The target is a DUF35 domain-containing protein from Thermoprotei.

Target sequence: MNAQWSKNPWNVYKFPGRMEVEKYVYTPGLHGLEFAKALKEGRIVGTKCGDTVYVPPTTFCPDMSRGEVAEVLGPWYIESYTIVYESLDGKPLEKPVVIAVIAPEDAEGALVHYVDADPDEVYIGMPVEPVFKPPEERSGNILDILHFKPTAQS

Starting binder sequence: SAEVILRRIERILGIVKQQAKFDKSEEGKKKTSQRLRYAADLYKRYLKKKGKSEKEVEEELKKFKKFLKKLWESLFN

Backbone model:
């Protein structure tokens, strides 16, 4: 029953454009305050539209309803990454920085964030988990997540 | 839902096709191989969420991996 894979490998409207993924990641709307509140509490939430959760939250569901706030629990995985070896002024960093597109299994969308991992051991599909700042350092934005780190048990 | 996983697989395969046009280096091939393995892992999870038996999962996953191998060959051979 995998007709989808054998009949139409080039089905364009099943691959939303990079702009749509980036739009969901980069354009918080009415639910942006709920995202900030949850982050300050050490939680990641999205917008539930029927049986689908979108992260980060969006203002409207595809049917133009507002949807509901829902937890995004993961697990999370690295879908793509880059390694930054130099600062903006061209000097080598003492520790390279891993920046990744990190996707949850339980929601549509992804977050872009740092990964605290050895660059030589990072790979696409790697399981990771969020590490939040201490509560007193949180200000209600994506940086309340200090970074993601490799999940110890896989 | 399980359908989120399917849509994610399809997006990954789109990335694979796009990246292979622009990066045929050994590092690019390594990343493509990782993406295809990740897609197979996701498909296995999808099948389990749909309630397939272990035998059904093995059979469907074998078909999917064969498709992935053909995709790899079309991109790099």
């Amino acid at each position: 029953m995998n007709a989808q894979w054998s009949k139409n490998p080039w089905n364009v409207y099943k691959f939303p454009g990079r702009m749509e993924v980036e739009k969901y990641v980069y354009t918080p709307g009415l639910h942006g305050l709920e995202f900030a509140k949850a982050l300050k509490e050490g939680r990641i939430v999205g917008t539930k539209c029927g049986d689908t959760v979108y992260v980060p939250p969006t203002t409207f569901c595809p049917d133009m309803s507002r949807g509901e706030v829902a937890e995004v629990l993961g697990p999370w995985y690295i879908e793509s990454y880059t390694i930054v070896y130099e600062s903006l002024d061209g000097k080598p960093l003492e520790k390279p920085v891993v920046i990744a597109v990190i996707a949850p299994e339980d929601a549509e969308g992804a977050l872009v964030h740092y990964v605290d991992a050895d660059p030589d051991e990072v790979y696409i599909g790697m399981p990771v988990e969020p590490v939040f700042k201490p509560p007193e350092e949180r200000s209600g934005n994506i940086l309340d997540i200090l970074h993601f780190k490799p999940t110890a048990q896989s | 839902s399980a359908e989120v996983i399917l849509r994610r697989i399809e997006r990954i395969l789109g990335i694979v096709k796009q990246q292979a046009k622009f990066d045929k280096s050994e590092e690019g091939k390594k990343k493509t191989s990782q993406r295809l393995r990740y897609a197979a892992d996701l498909y296995k999870r999808y099948l389990k969420k749909k309630g397939k038996s272990e035998k059904e999962v093995e059979e469907e996953l074998k078909k999917f991996k064969k498709f992935l191998k053909k995709l790899w060959e079309s991109l790099f051979n």

All structures and effects on binding described here are computed estimates, and none has been tested by experiment.

Ser1Asn/Tyr38Asn is predicted to weaken binding greatly relative to the starting design. Tyr38, on the binder's second helix, lies against target Tyr77, Glu79 and Gly125, whereas Ser1, at the binder's amino terminus, only grazes target Asp51. The variant cannot be placed reliably on the target. Exchanging a broad ring for a short polar amide is the likelier cause, although the two substitutions are not separated. The starting design remains the incumbent, the best design so far.

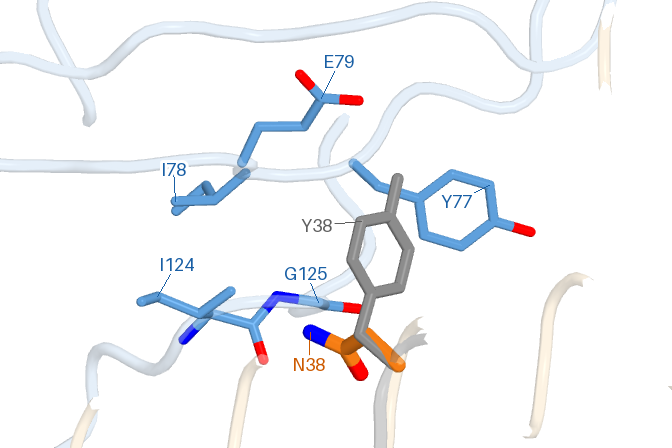
Binder Tyr38Asn near target Tyr77, Glu79 and Gly125, overlaid on the earlier pose, with the old side chain gray, the new one orange and target residues blue. These views use one predicted model apiece and draw its polar contacts as dashes; only those that persist from model to model count as bonds in the text.

The Ser1Gly/Arg8Lys variant should bind more avidly than the incumbent. Arg8, on the binder's first helix, forms a salt bridge with target Glu79 and hydrogen bonds to the backbone of Ala107 and Gly109. In a shifted pose, Lys8 instead bonds to the target backbone at Pro104 and Ala107 and rests against Glu105, while binder Gly1 makes a backbone-to-backbone hydrogen bond with target Asp51. A compact ammonium group may suit this loop's carbonyls, and glycine's flexibility may help the terminus settle. Either could account for the gain, and both are carried forward.

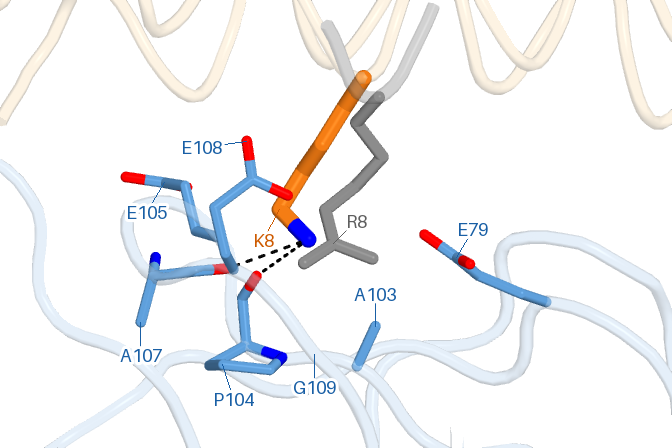
Binder Arg8Lys beside target Glu79, Pro104, Glu105 and Ala107.

With Arg7Lys/Lys8Met, modeled binding drops sharply, and no dependable pose emerges. In the incumbent, binder Arg7 donates a hydrogen bond to target Thr52 and pairs with Glu108. Lysine keeps the charge but has less reach and fewer hydrogen-bonding options, and methionine at binder position 8 cannot replace lysine's bonds to the target backbone. Both losses plausibly contribute.

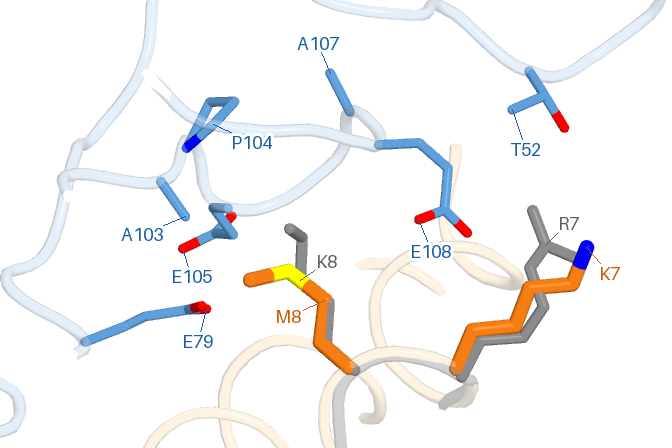
Binder Arg7Lys and Lys8Met near target Thr52, Pro104, Ala107 and Glu108, overlaid on the earlier pose.

For Tyr38Ser, the predicted effect on binding is strongly unfavorable. The incumbent's Tyr38 covers target Tyr77, Glu79 and Gly125 and also hydrogen bonds to Glu79. Serine retains a hydroxyl but is probably too short to span this patch, and the binder no longer finds a well-defined position. This isolated substitution suggests that binder position 38 needs substantial nonpolar surface.

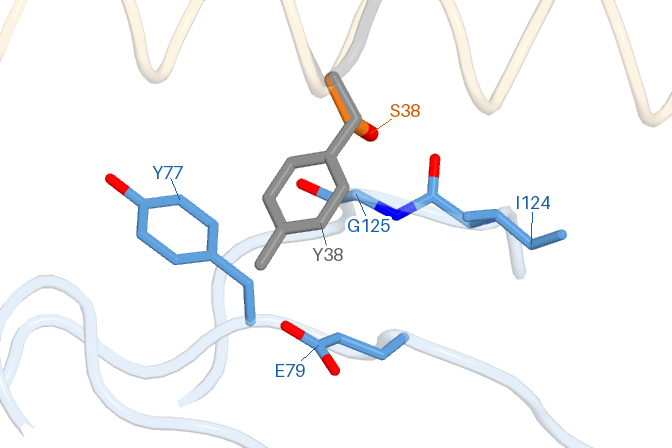
Binder Tyr38Ser near target Tyr77, Glu79 and Gly125, overlaid on the earlier pose.

Arg7Lys/Arg35Glu/Leu42Val is computed to underperform the incumbent by a wide margin, and its placement is uncertain. Besides altering the binder's link to target Thr52 and Glu108, it replaces binder Arg35, which leans on target Ile124, with a shorter, negative side chain facing an already acidic surface. Binder Leu42 has no consistent target contact at this stage, though valine is less favorable in a helix. The individual costs cannot be assigned.

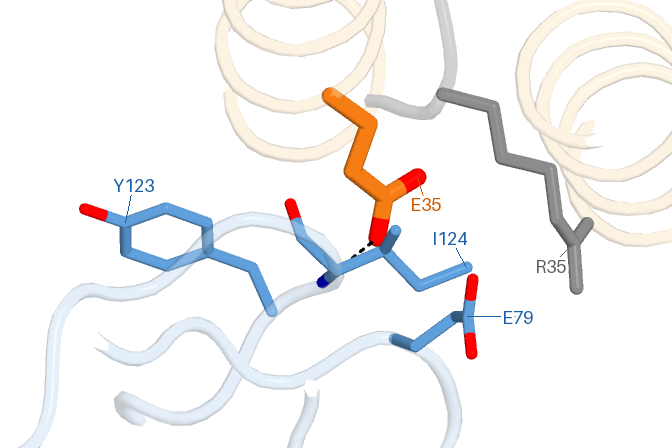
Binder Arg35Glu with target Glu79, Tyr123 and Ile124.

The prediction for Arg7Tyr is, in short, far worse. Tyrosine still lies against target Glu108, but it makes neither the salt bridge to that residue nor the hydrogen bond to Thr52. The pose shifts, and binder Arg11 abandons target Glu108 for Glu79. Mere contact therefore seems insufficient at binder position 7, where arginine's charge and hydrogen bonding probably keep the first helix in register.

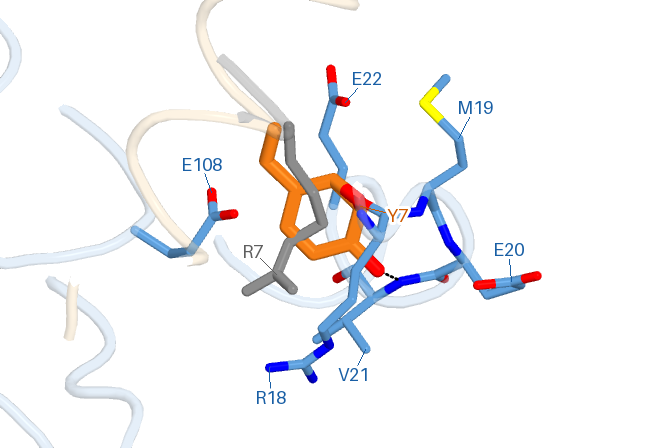
Binder Arg7Tyr with target Arg18 through Glu22 and Glu108, the old binder overlaid on the new pose.

Tyr38Leu is predicted to strengthen binding. Leucine keeps the contacts with target Tyr77 and Gly125 and gives up those with Glu79. As the pose adjusts, binder Leu42 settles against target Tyr77 and Glu105, and binder Arg45 reaches target Pro75. In exchange, the binder loses the Arg45 hydrogen bond to target Tyr77 and the contacts of Ile5 and Lys49 with target Glu105 weaken or disappear. Set beside serine, leucine suggests that covering the patch matters more than supplying a hydroxyl. This variant becomes the incumbent.

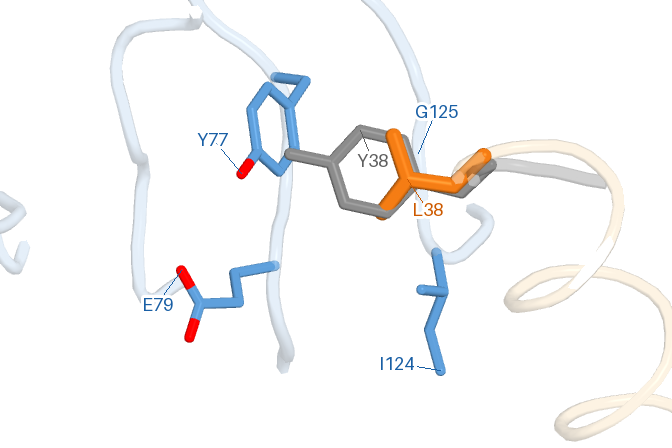
Binder Tyr38Leu against target Tyr77, Glu79, Ile124 and Gly125.

The Arg7Ala/Leu38Phe/Arg45Asn variant should bind much less avidly than the incumbent. Binder Phe38 preserves the contacts with target Tyr77 and Gly125, but Ala7 only brushes target Glu108. Binder Asn45 hydrogen bonds to target Glu105, where arginine had salt bridges to both Glu105 and Asp106. The pose shifts and binder Leu42 leaves target Tyr77. Removing positive charges from both helices is a reasonable explanation, so the result says little about phenylalanine itself.

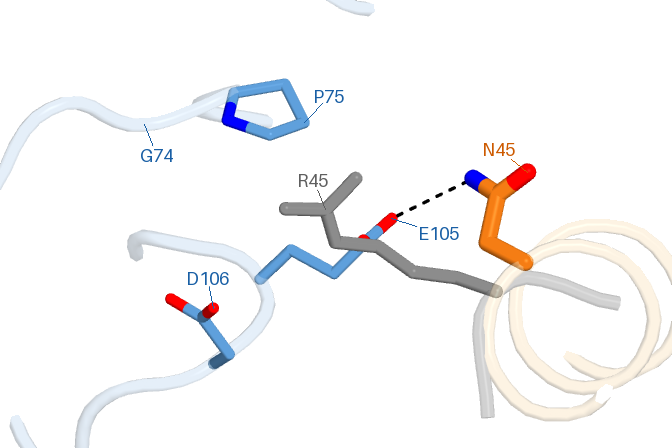
Binder Arg45Asn beside target Pro75, Glu105 and Asp106.

On introducing Arg11His/Lys49His, binding falls steeply in the model, which yields no trustworthy arrangement of the complex. In the incumbent, binder Arg11 pairs with target Glu108 and binder Lys49 with target Asp106. Histidine is shorter than either and mostly uncharged at neutral pH, so it is unlikely to sustain these salt bridges. Which loss matters more is unresolved.

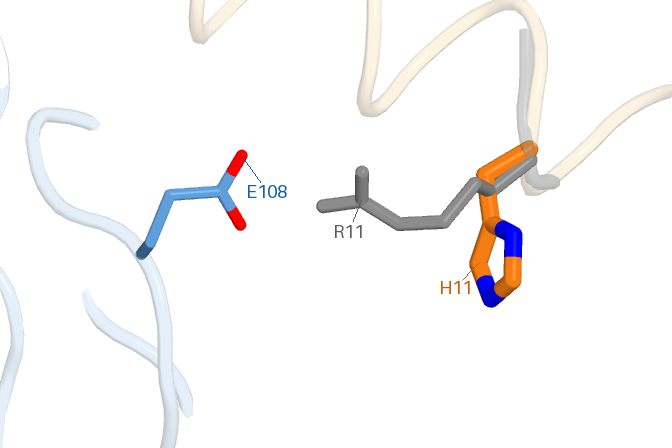
Binder Arg11His near target Glu108, overlaid on the earlier pose.

The computed verdict on Arg35Phe/Leu38Tyr/Lys49Tyr is strongly unfavorable. The binder docks differently: its Phe35 lies on target Ile99, Val112, His113 and Tyr114, far from the contact arginine made with Ile124, and its Tyr38 engages the region around target Ser80 and Tyr81. Binder Tyr49 has no stable partner in place of target Asp106. Because earlier designs accommodate Tyr38 at the original site, the other substitutions are the more likely causes. Extensive new contacts evidently need not signal an improvement.

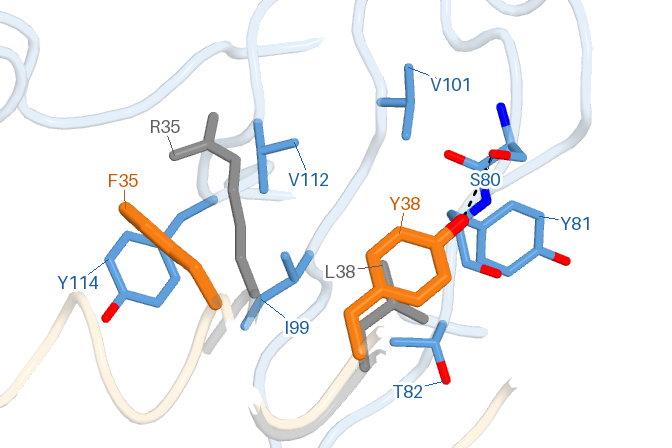
Binder Arg35Phe and Leu38Tyr with target Ser80, Tyr81, Ile99, Val112 and Tyr114, the old binder overlaid on the new pose.

Val4Tyr/Lys8Tyr/Leu38Trp stands far below the incumbent in predicted binding and gives no convincing pose. Binder Val4 ordinarily nestles against target Asp106, Ala107 and Glu108, with Lys8 bonding to the same loop one helical turn away. Rings at both positions may crowd the loop while removing a charge, and tryptophan may overfill the site on target Tyr77. None of these effects is isolated.

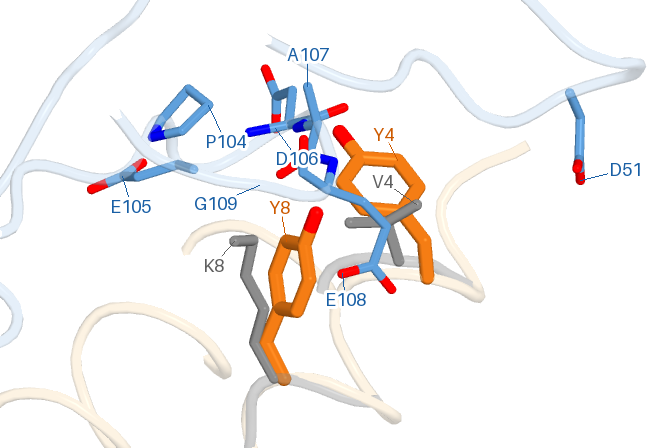
Binder Val4Tyr and Lys8Tyr beside target Pro104 through Gly109, overlaid on the earlier pose.

Summed up briefly, the forecast for Ile5Leu/Leu42Ala is much worse. Binder Ile5 has only glancing contact with target Glu105 and Asp106, whereas binder Leu42 now rests on target Tyr77 and Glu105. The variant lacks a reliable pose. Alanine would leave a gap beside the target's ring, which makes it the more obvious liability, but an effect of Leu5 on packing within the binder cannot be excluded.

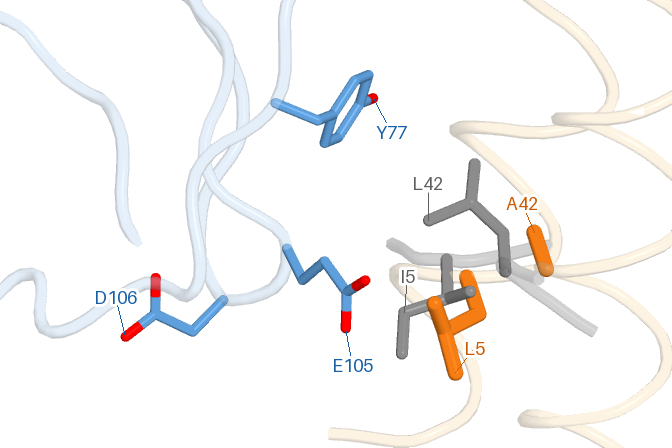
Binder Ile5Leu and Leu42Ala with target Tyr77, Glu105 and Asp106.

Val4Ile is expected to weaken binding. The larger side chain keeps its contacts with target Ala107 and Glu108 and trades Asp106 for Thr52. The pose shifts, and on the second helix binder Arg45 and Lys49 both lose their salt bridges to target Asp106. In this background, one added methylene group appears to reposition the binder at the expense of charged contacts elsewhere.

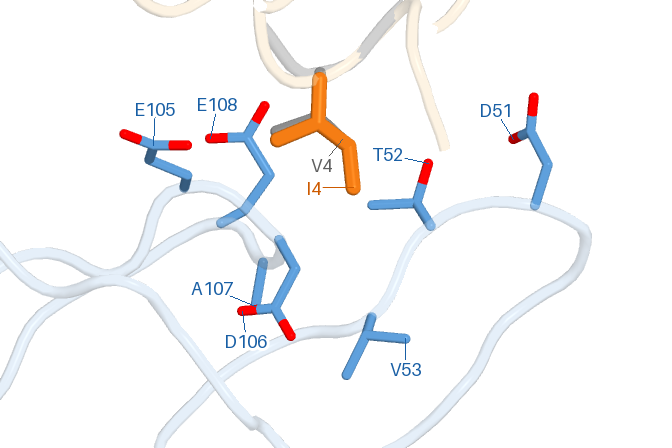
Binder Val4Ile among target Thr52, Asp106, Ala107 and Glu108.

The Val4Ile/Lys8Glu variant should bind far less avidly than the incumbent. The binder adopts a different pose, in which Ile4 has no lasting target contact and Glu8 lies near the like charge of target Glu79. A carboxylate cannot donate lysine's hydrogen bonds to the backbone of target Pro104 and Ala107. Since Val4Ile alone is less damaging, the charge reversal probably explains the additional loss.

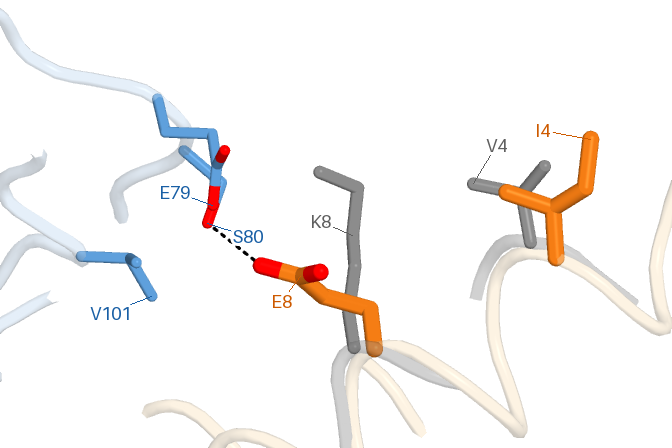
Binder Val4Ile and Lys8Glu with target Glu79, Ser80 and Val101, the old binder overlaid on the new pose.

With Val4Lys/Lys8Phe, the model shows a severe drop in binding and no settled placement. Phenylalanine at binder position 8 offers no side-chain donor to the target backbone, and lysine at position 4 puts a long, charged group where valine fits closely against target Ala107. The net charge is unchanged, which suggests that the location of a positive group matters, as well as its presence.

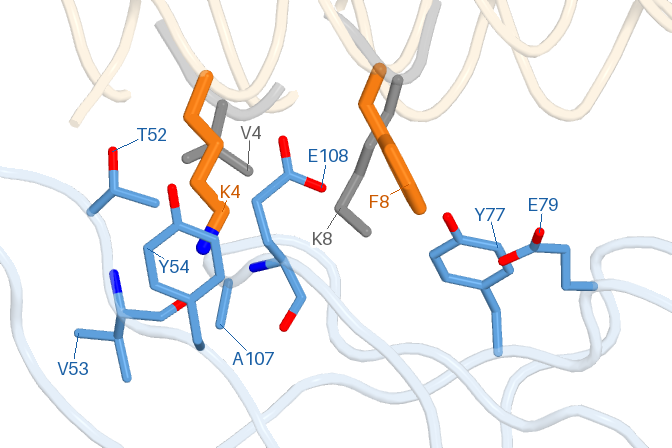
Binder Val4Lys and Lys8Phe near target Thr52, Glu79, Ala107 and Glu108, overlaid on the earlier pose.

Val4Ile/Leu38Tyr/Asp41Asn is assessed as favorable for predicted binding. Binder Ile4 meets target Thr52, Ala107 and Glu108, and the restored Tyr38 again covers target Tyr77, Glu79 and Gly125, with a hydrogen bond to Glu79. Binder Asn41 just reaches target Tyr77, where aspartate had no steady contact. In the shifted pose, binder Ile5 and Lys49 regain target Glu105, while binder Leu42 loses it and Arg45 releases target Pro75 and Asp106. Removing a negative charge may help against this acidic surface, but no variant tests that alone. Ile4 is unfavorable by itself, and Tyr38 earlier gave way to leucine, so their value appears to depend on context. All three substitutions enter the incumbent.

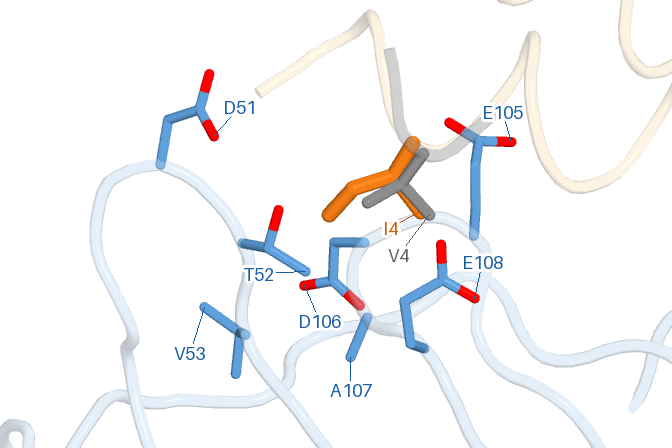
Binder Val4Ile beside target Asp51, Thr52, Ala107 and Glu108.

Lys8Arg/Arg37Gln is predicted to fall well short of the incumbent. Binder Arg8 keeps the hydrogen bonds to the backbone of target Pro104 and Ala107 and adds a salt bridge to Glu79, although it no longer rests on Glu105. The pose shifts, and binder Gln34 loses its packing against target Ile124. Neither arginine nor glutamine at binder position 37 contacts the target consistently. These modest changes do not explain so large a loss; reduced positive charge or altered helix stability may contribute.

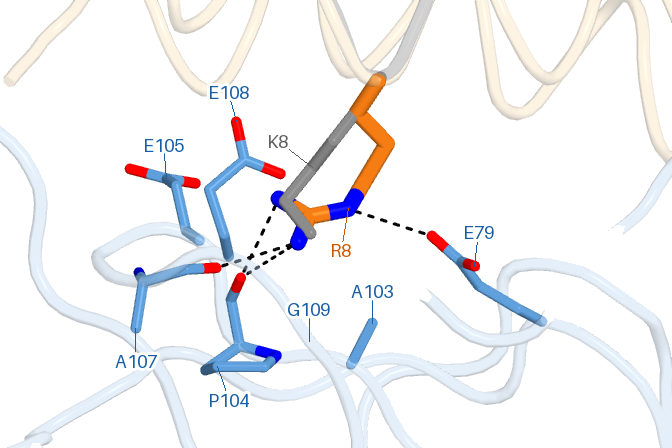
Binder Lys8Arg with target Glu79, Pro104, Glu105 and Ala107, the old binder overlaid on the new pose.

The best design overall is thus Ser1Gly/Val4Ile/Arg8Lys/Asp41Asn, with Tyr38 as in the starting sequence. It is predicted to bind far better than the starting design, and its interface is modeled with confidence.

Final binder sequence: GAEIILRKIERILGIVKQQAKFDKSEEGKKKTSQRLRYAANLYKRYLKKKGKSEKEVEEELKKFKKFLKKLWESLFN

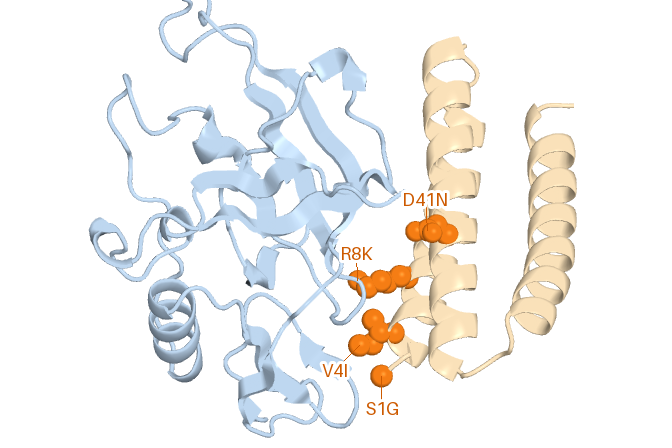
The final complex, with the target pale blue, the binder pale orange and side chains that differ from the start as orange spheres.

The predictions favor a binder that surrounds the target's acidic loop, Glu105 to Glu108, with long, positively charged side chains. On the first helix, Arg7 links target Thr52 and Glu108, Arg11 also pairs with Glu108, and Lys8 bonds to the target backbone at Pro104 and Ala107. Binder position 4 suits a branched aliphatic residue, valine or isoleucine according to context, and Gly1 bonds through its backbone to target Asp51.

On the second helix, the predictions favor tyrosine or leucine at position 38 over target Tyr77 and Gly125, supported by Leu42, with neutral Asn41 nearby. Binder Lys31, Gln34 and Arg35 lie along target Ile124, and binder Arg45 and Lys49 supply charge to target Glu105. The changes to avoid are small polar residues at binder position 38, replacement of Arg7 and, on the evidence of combined substitutions only, bulky rings at positions 4 and 8 or the neutralization or reversal of the positive charges facing the target.